Substitutions in a minibinder against a DUF7740 domain-containing protein

The target is a DUF7740 domain-containing protein, possibly a single domain of it. Its site is mostly helical, mixing nonpolar and charged side chains, with contributions from strand and loop residues.

Target sequence: MNLLRYLTSPAGITVAELAARTGASVVQVRAGLVALEAAGEAVRERGAVGQPHRWWRVGARPLGKLDVLLAMVLAARLHPGAKRLRAVFDRLAHRSADPAVSQILAMARRSSAPHQLAEQALRFYAEEVGLG

Starting binder, a helical protein of 78 residues: SSQEKLERIVREDPEQFEAALNVLVAAYALESPEIGRALKRELGELMRRFEEGGLSASEAIREAVSALSRQDRRLEAQ

Backbone model:
């Protein structure tokens, strides 16, 4: 059974919803999702206590603004030059559903000073979450 | 300093740190599912050690960057 075709919704999907859509048992669906996770092809959201996990195909989960900003900061630590950093963010840009996130990634892509952009992203992140 | 701010963010919000790492995993997985799987495995183990108190925020950041760098080089070699 190919579960990946059902994991493309931006909202994610629960085991129960996937079982209903496929006609497979909850046990079979959960086992398949865990196998996809172990294979690096699916991810799940850790939910609040008592809430079902939501699952996505890798890359289908919407990118939040704070997620992107912190990822940019981390990526700048691993890349010595703009073209490799730009390549990483090009990989992310076509997967974004949020126009603001796409705009941030496009700015990072065009930046001639990617480490300065990463420093600004860290400052902006800190302001958004109330850190000095 | 920017390093101190990053360490504070990672220490105070490990969930946000993990979410940002998962963004990077997704980026590499689009190019190579094998690389994506390797990153997911390595960074998952790192997060487990960090959340259990076995790593400082500074160590967690350094190990995450190290793992990403290794897999980035593997991808470039493909």
């Amino acid at each position: 059974m190919n579960l990946l075709r059902y994991l493309t919704s931006p909202a994610g999907i629960t085991v129960a919803e996937l079982a209903a859509r496929t006609g497979a048992s909850v046990v079979q669906v959960r086992a398949g999702l865990v196998a996809l996770e172990a294979a690096g092809e699916a991810v799940r959201e850790r939910g609040a206590v008592g809430q079902p996990h939501r699952w996505w195909r890798v890359g289908a989960r919407p990118l939040g603004k704070l997620d992107v900003l912190l990822a940019m900061v981390l990526a700048a630590r691993l890349h010595p030059g703009a073209k490799r950093l730009r390549a990483v963010f090009d990989r992310l840009a076509h997967r974004s559903a949020d126009p603001a996130v796409s705009q941030i990634l496009a700015m990072a892509r065009r930046s001639s000073a990617p480490h300065q952009l990463a420093e600004q992203a860290l400052r902006f992140y800190a302001e958004e979450v109330g850190l000095g | 300093s920017s390093q101190e701010k990053l360490e504070r963010i990672v220490r105070e919000d490990p969930e946000q740190f993990e979410a940002a790492l998962n963004v990077l995993v997704a980026a590499y997985a689009l190019e190579s599912p094998e690389i994506g799987r390797a990153l997911k495995r390595e960074l998952g183990e790192l997060m487990r050690r960090f959340e259990e108190g076995g790593l400082s925020a500074s160590e967690a950041i350094r190990e995450a960057v190290s793992a990403l760098s290794r897999q980035d080089r593997r991808l470039e070699a493909q």

Every structure and every effect on binding here is computed rather than measured. Substitutions are made in the binder, and their contact partners belong to the target. The parent sequence is the best design so far.

1. Problem: Suppose we change Arg8 to Phe and Ala19 to Tyr. Arg8, in helix 1, rests on target Leu131, while Ala19, in helix 2, grazes Asp67. Would that be an upgrade for binding? Solution: No, a large predicted downgrade. The complex cannot be modelled reliably, so there are no new contacts to explain the loss or assign blame.

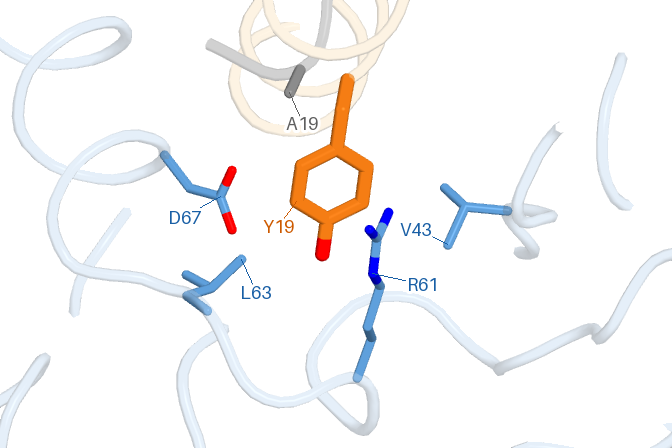
Ala19 to Tyr, with the old side chain gray, the new one orange, and target Val43, Arg61, Leu63 and Asp67 blue. Here and below, any dashes link polar atoms that lie close in one sampled model; only those that persist from model to model count as bonds in the text.

2. Problem: Gly44, in helix 3, has no steady target contact. Does Gly44 to Ser make a stronger or weaker binder than the parent sequence? Solution: Stronger, by prediction, and the substitution is carried forward. Ser44 brushes target Glu37, while binder Asn22, Arg37 and Lys40 gain contacts with target Val43, Glu41 and Gly40, respectively. Replacing flexible glycine may steady the helix and settle its neighbors.

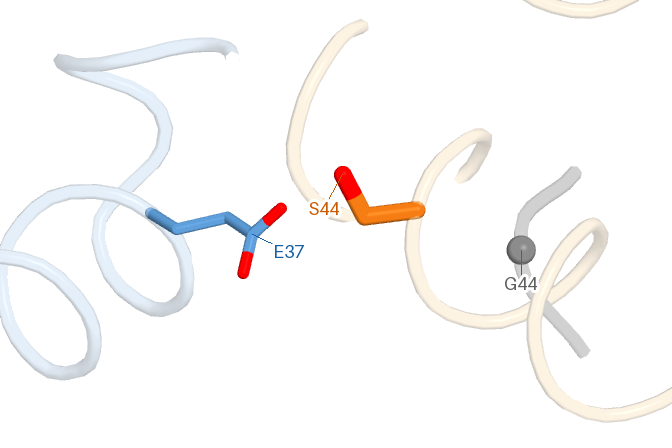
Gly44 to Ser beside target Glu37.

3. Problem: Ile9, in helix 1, sits against target Leu70, Tyr125 and Leu131, and Val23, in helix 2, against Leu63, Asp67, Ala71 and Leu92. With Ile9 to Trp and Val23 to Tyr, does the binder hold on any differently? Solution: Yes, its predicted hold is far weaker. Trp9 adds target Leu69 and Leu122, while Tyr23 reaches Arg95 and hydrogen-bonds to the Leu92 backbone but leaves Asp67 and Ala71. Binder Glu18 loses its salt bridge to target Arg46. Either ring may be too bulky for the helices to seat well.

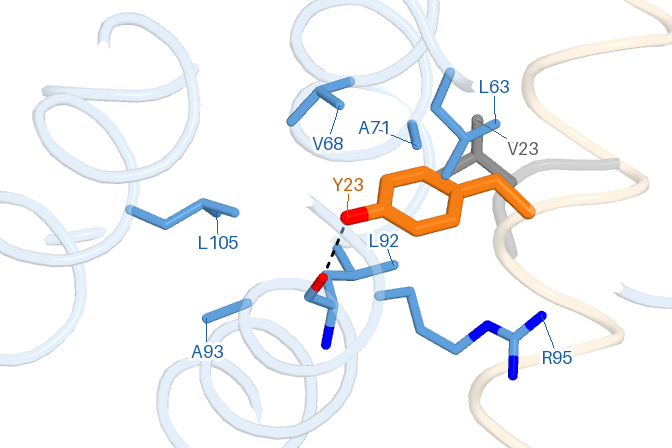
Val23 to Tyr among target Leu63, Ala71, Leu92 and Arg95.

4. Problem: Ser2, in helix 1, hydrogen-bonds to target Glu119, and Ala19 lightly touches Arg61 and Asp67. How does Ser2 to Asn with Ala19 to Arg stack up against the parent sequence? Solution: Ahead on predicted binding, so both are kept. Asn2 now rests on target Leu122, and Arg19 forms a salt bridge with Asp67 while lying against the like-charged Arg61. The bridge plausibly outweighs the repulsion, though neither substitution is tested alone.

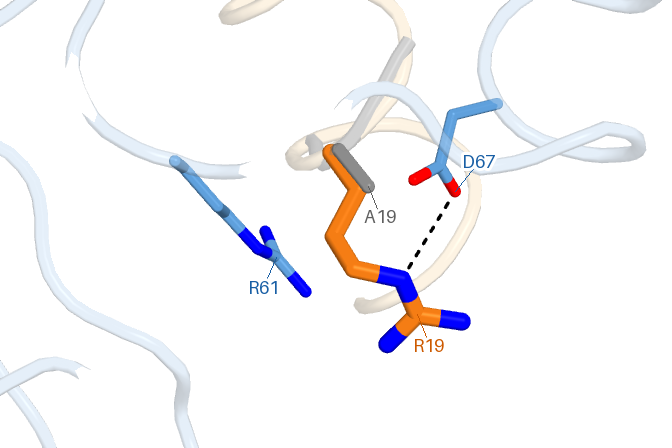
Ala19 to Arg with target Arg61 and Asp67.

5. Problem: Suppose we change Glu18 to Arg and Lys40 to Gly. Glu18, in helix 2, forms a salt bridge with target Arg46 but lies near the like-charged Glu37. Lys40, in helix 3, leans on target Gly40 and Val43. Would that be an upgrade? Solution: Yes, a predicted upgrade, and both join the parent sequence. Binder Arg18 and Arg19 now meet target Glu45, although Arg18 is near positive Arg44, and the new glycine makes only faint contact. A better charge match or less crowding could be responsible.

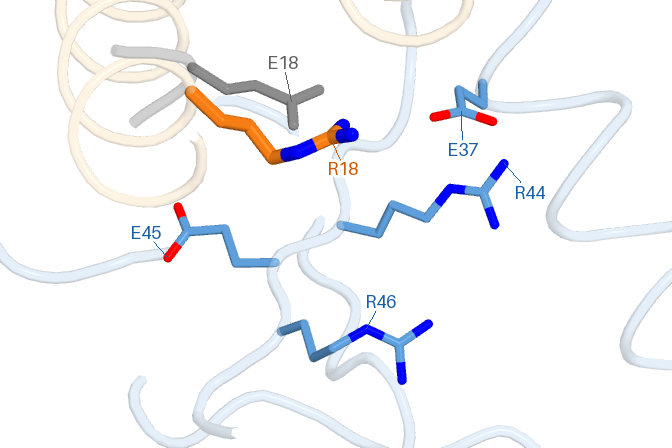
Glu18 to Arg with target Glu37, Arg44, Glu45 and Arg46.

6. Problem: Leu24, in helix 2, contacts target Ala71 and Leu74, and Arg41, in helix 3, covers Ala38 and Ala39. Is the design with Leu24 to Ala and Arg41 to Met a stronger or weaker binder? Solution: Far weaker, as modelled. Ala24 has no steady contact, and Met41 keeps only target Ala39. Lost packing at either position could explain the drop.

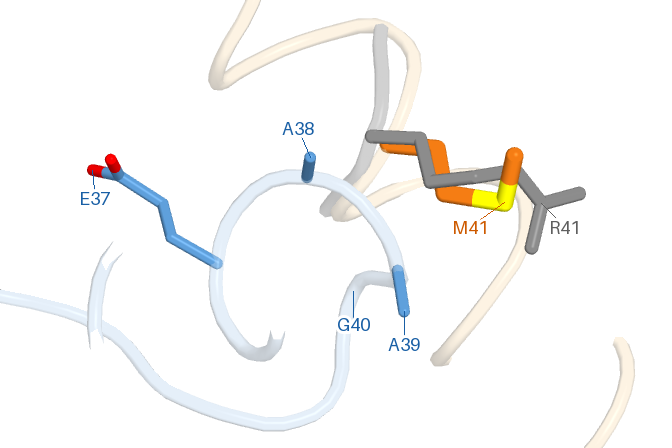
Arg41 to Met beside target Glu37, Ala38, Ala39 and Gly40.

7. Problem: Val65, in helix 4, lies against target Arg77 and Leu78. If we change Val65 to Leu, does the binder hold on any differently? Solution: Not really; predicted binding is about the same, and valine stays. Leu65 keeps target Arg77 and exchanges Leu78 for Leu74, probably an even trade of nonpolar contact.

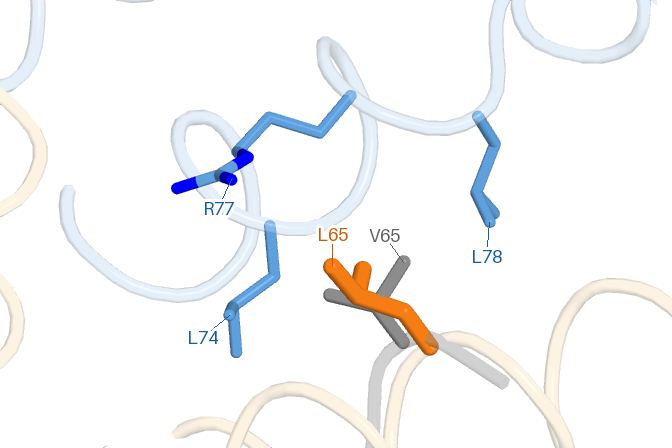
Val65 to Leu with target Leu74, Arg77 and Leu78.

8. Problem: Leu21, in helix 2, grazes target Leu74, and Val65 meets Arg77 and Leu78. How does Leu21 to His with Val65 to Arg compare with the parent sequence? Solution: Roughly level in predicted binding, so neither is kept. His21 still only grazes target Leu74. Arg65 hydrogen-bonds to the Val73 and Leu74 backbones but brings positive charge near target Arg77, which loses its contacts with binder Gln3 and Leu6. Gains and losses may cancel.

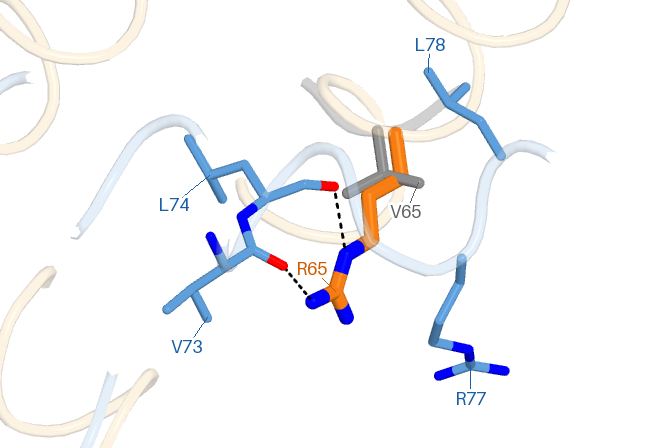
Val65 to Arg with target Val73, Leu74, Arg77 and Leu78.

9. Problem: Tyr28, in helix 2, skims target Leu78, Arg84 and Val88. Suppose we change Tyr28 to Phe. Would that be an upgrade? Solution: No, the prediction is more of a wash. Phe28 has no steady target contact, suggesting that the hydroxyl and those light touches contribute little.

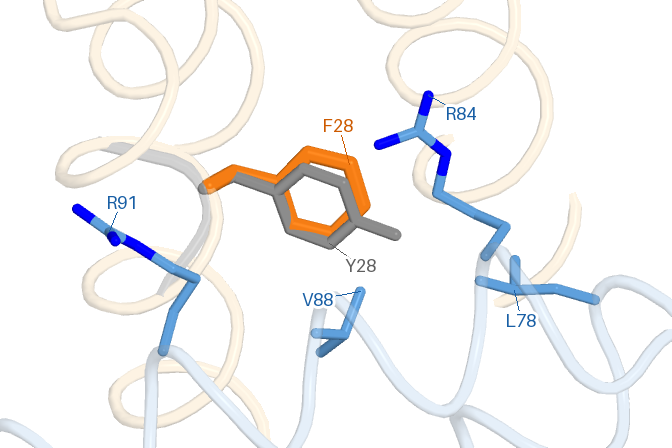
Tyr28 to Phe with target Leu78, Arg84, Val88 and Arg91.

10. Problem: Arg41 lies across target Ala38 and Ala39. Does Arg41 to Leu give a stronger or weaker binder? Solution: A far weaker one, by prediction. Leu41 scarcely reaches target Ala38, and binder Val23 and Val25 lose contact with Asp67 and Val58, respectively. Arginine's reach and charge may suit this end of a target helix, where backbone oxygens tend to be exposed. Its loss could also account for design 6, leaving the importance of binder Leu24 unsettled.

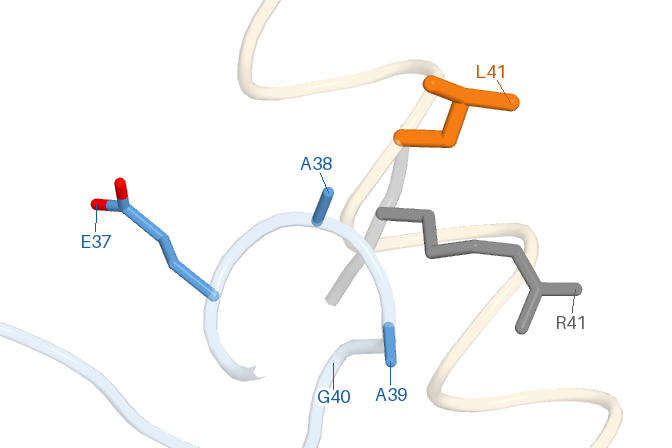
Arg41 to Leu beside target Glu37, Ala38, Ala39 and Gly40.

11. Problem: Gln16, in helix 2, touches target Leu66 and Tyr125 and hydrogen-bonds to Asp67. With Gln16 to Phe, does the binder hold on any differently? Solution: Yes, it is predicted to lose some hold. Phe16 sits against target Leu70 and Tyr125 without the hydrogen bond, and binder Arg19 loses its packing against Asp67. A rigid, bulky ring may fit this partly polar spot poorly.

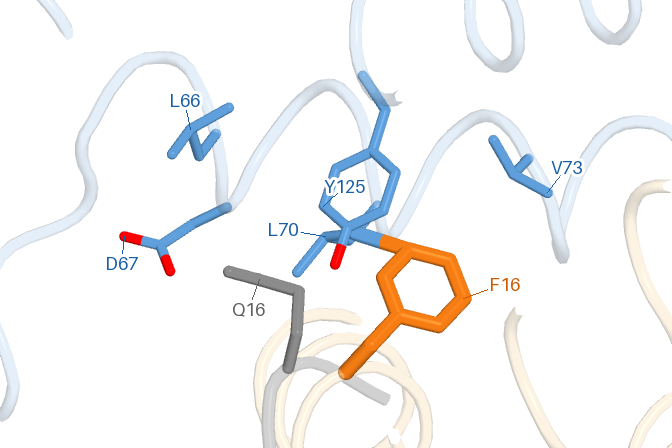
Gln16 to Phe among target Leu66, Asp67, Leu70 and Tyr125.

12. Problem: Gln16 contacts target Leu66, Asp67 and Tyr125, while Ser69, in helix 4, brushes Leu78. How does Gln16 to Arg with Ser69 to Ala stack up against the parent sequence? Solution: Roughly level, as computed. Arg16 keeps the packing, forms a salt bridge with target Asp67 and hydrogen-bonds to Tyr125, while Ala69 still brushes Leu78. One flexible polar side chain seems able to replace another at position 16.

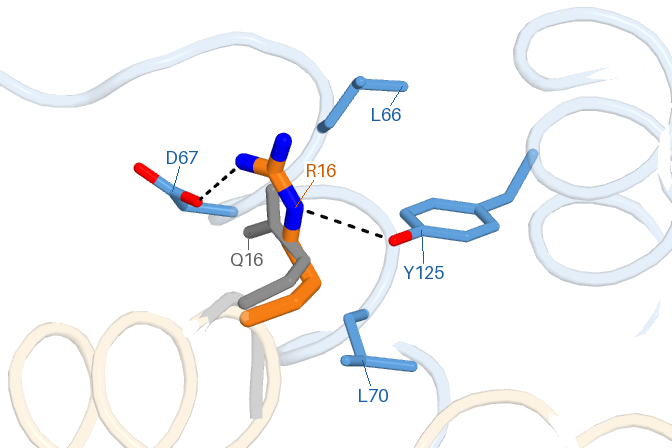
Gln16 to Arg among target Leu66, Asp67, Leu70 and Tyr125.

13. Problem: Suppose we change Lys5 to Leu and Gly40 to Tyr. Lys5, in helix 1, just reaches target Gly132, and binder Gly40 skims target Glu37 and Gly40. Would that be an upgrade? Solution: No, a predicted downgrade. Leu5 meets target Leu122, Ala126 and Leu131, and Tyr40 hydrogen-bonds to Glu37 and covers Val43. However, binder Glu15 and Asn22 lose target Arg46 and Val43, respectively. The tyrosine may displace these helix 2 contacts, though its effect cannot be separated from the leucine's.

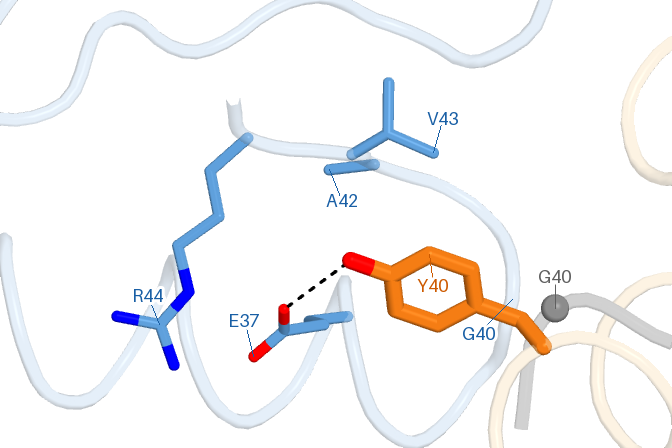
Binder Gly40 to Tyr with target Glu37, Gly40, Val43 and Arg44.

14. Problem: Arg8 rests on target Leu131, and Ile9 on Leu70, Tyr125 and Leu131. Is the design with Arg8 to Lys and Ile9 to Ser a stronger or weaker binder? Solution: Neither; it is predicted to be about on par with the parent sequence. Lys8 keeps target Leu131, while Ser9 gives up the nonpolar packing and hydrogen-bonds to Tyr125. That bond may compensate, or the packing may matter little.

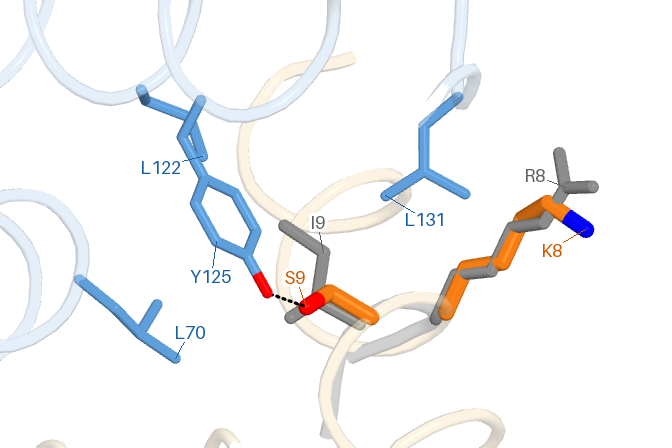
Ile9 to Ser and Arg8 to Lys with target Leu70, Leu122, Tyr125 and Leu131.

15. Problem: Gln16 touches target Leu66, Asp67 and Tyr125, and Ser44 rests on Glu37. With Gln16 to Ser and Ser44 to Asn, does the binder hold on any differently? Solution: Not really; the modelled hold is much as before. Ser16 hydrogen-bonds to target Tyr125, and Asn44 to the Glu37 backbone. Unless Asn44 masks a loss, glutamine's bond to Asp67 looks dispensable, which points to ring bulk as the trouble in design 11.

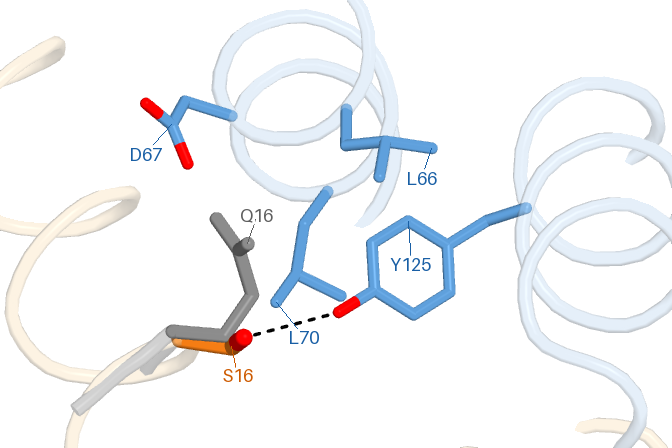
Gln16 to Ser among target Leu66, Asp67, Leu70 and Tyr125.

16. Problem: Glu76, in helix 4, makes glancing contact with target Arg84. How does Glu76 to Asp compare with the parent sequence? Solution: Roughly level on predicted binding. Asp76 forms a salt bridge with Arg84, perhaps adding little because binder Asp72 already pairs with that charge.

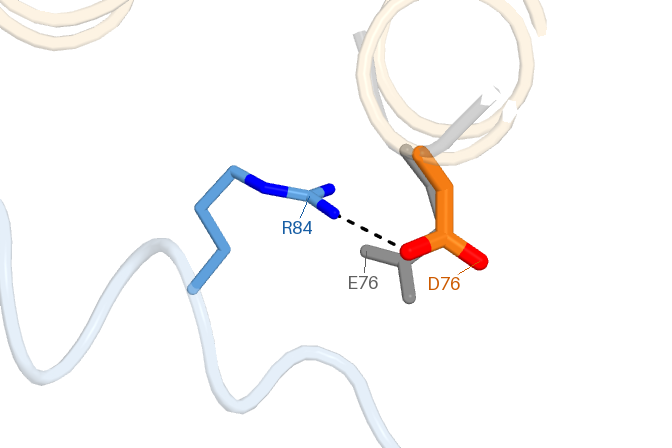
Glu76 to Asp beside target Arg84.

17. Problem: Suppose we change Val65 to Phe, where valine meets target Arg77 and Leu78. Would that be an upgrade? Solution: No, it is expected to be a wash. Phe65 keeps both partners and adds target Leu74. With leucine and arginine also tolerated, this position appears roomy and unselective.

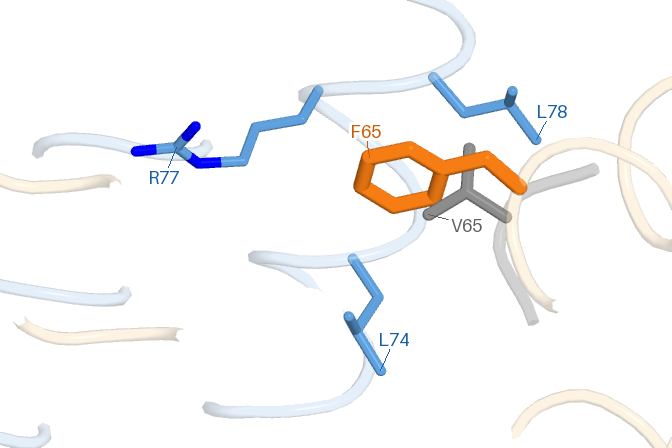
Val65 to Phe with target Leu74, Arg77 and Leu78.

18. Problem: Gln16 contacts target Leu66, Asp67 and Tyr125, while Ala26, also in helix 2, grazes Val58, Gly59 and Arg95. Does Gln16 to Tyr with Ala26 to Trp make a stronger or weaker binder? Solution: Weaker, by prediction. Tyr16 leaves target Asp67, adds Leu70 and hydrogen-bonds to the Leu66 backbone, and Trp26 spreads over Val58, Gly59, Leu63 and Arg95. Binder Arg8 and Ile9 both lose target Leu131. A ring at position 16 may nudge helix 1 away, although the tryptophan could also be responsible.

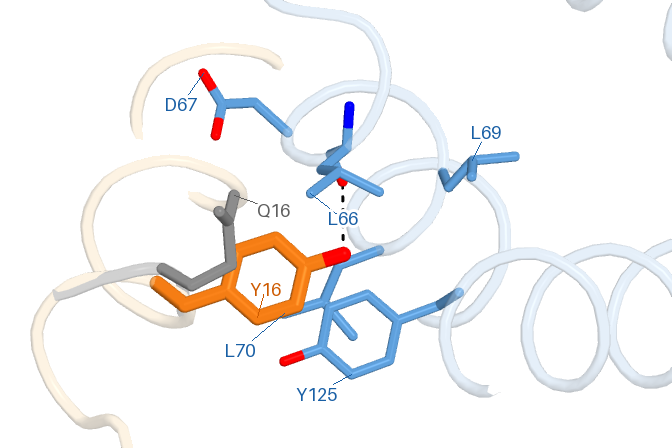
Gln16 to Tyr among target Leu66, Asp67, Leu70 and Tyr125.

The best overall is design 5, predicted to bind far better than the start. It carries Ser2 to Asn, Glu18 to Arg, Ala19 to Arg, Lys40 to Gly and Gly44 to Ser.

Its sequence: SNQEKLERIVREDPEQFRRALNVLVAAYALESPEIGRALGRELSELMRRFEEGGLSASEAIREAVSALSRQDRRLEAQ

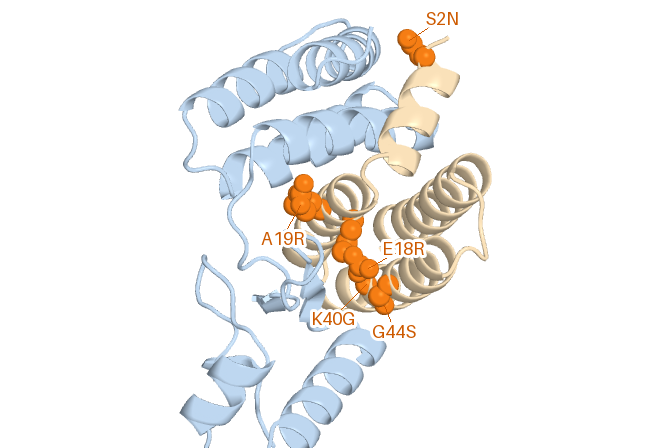
The final complex, with the target pale blue, the binder pale orange and side chains that differ from the start as orange spheres.

The predictions favor a binder centered on helix 2, with nonpolar Phe17, Ala20, Val23 and Leu24 covering the patch around target Leu63, Leu70, Ala71 and Leu74. The clearest preferences lie in helix 3: arginine at position 41 over target Ala38 and Ala39, and a small polar residue such as serine at 44 beside target Glu37. On the evidence of paired substitutions, they also favor arginines at binder positions 18 and 19, near target Glu45 and Asp67, along with Asn2 and Gly40 in the binder. Position 16 accepts polar, nonaromatic side chains, while more bulk at 65 or an added salt bridge at 76 brings no clear predicted gain.

The predictions disfavor replacing binder Arg41 with a nonpolar residue or placing an aromatic ring at 16. Designs with large rings at binder positions 8, 9, 19, 23, 26 or 40 also fall behind, although each of those is tested only alongside another substitution.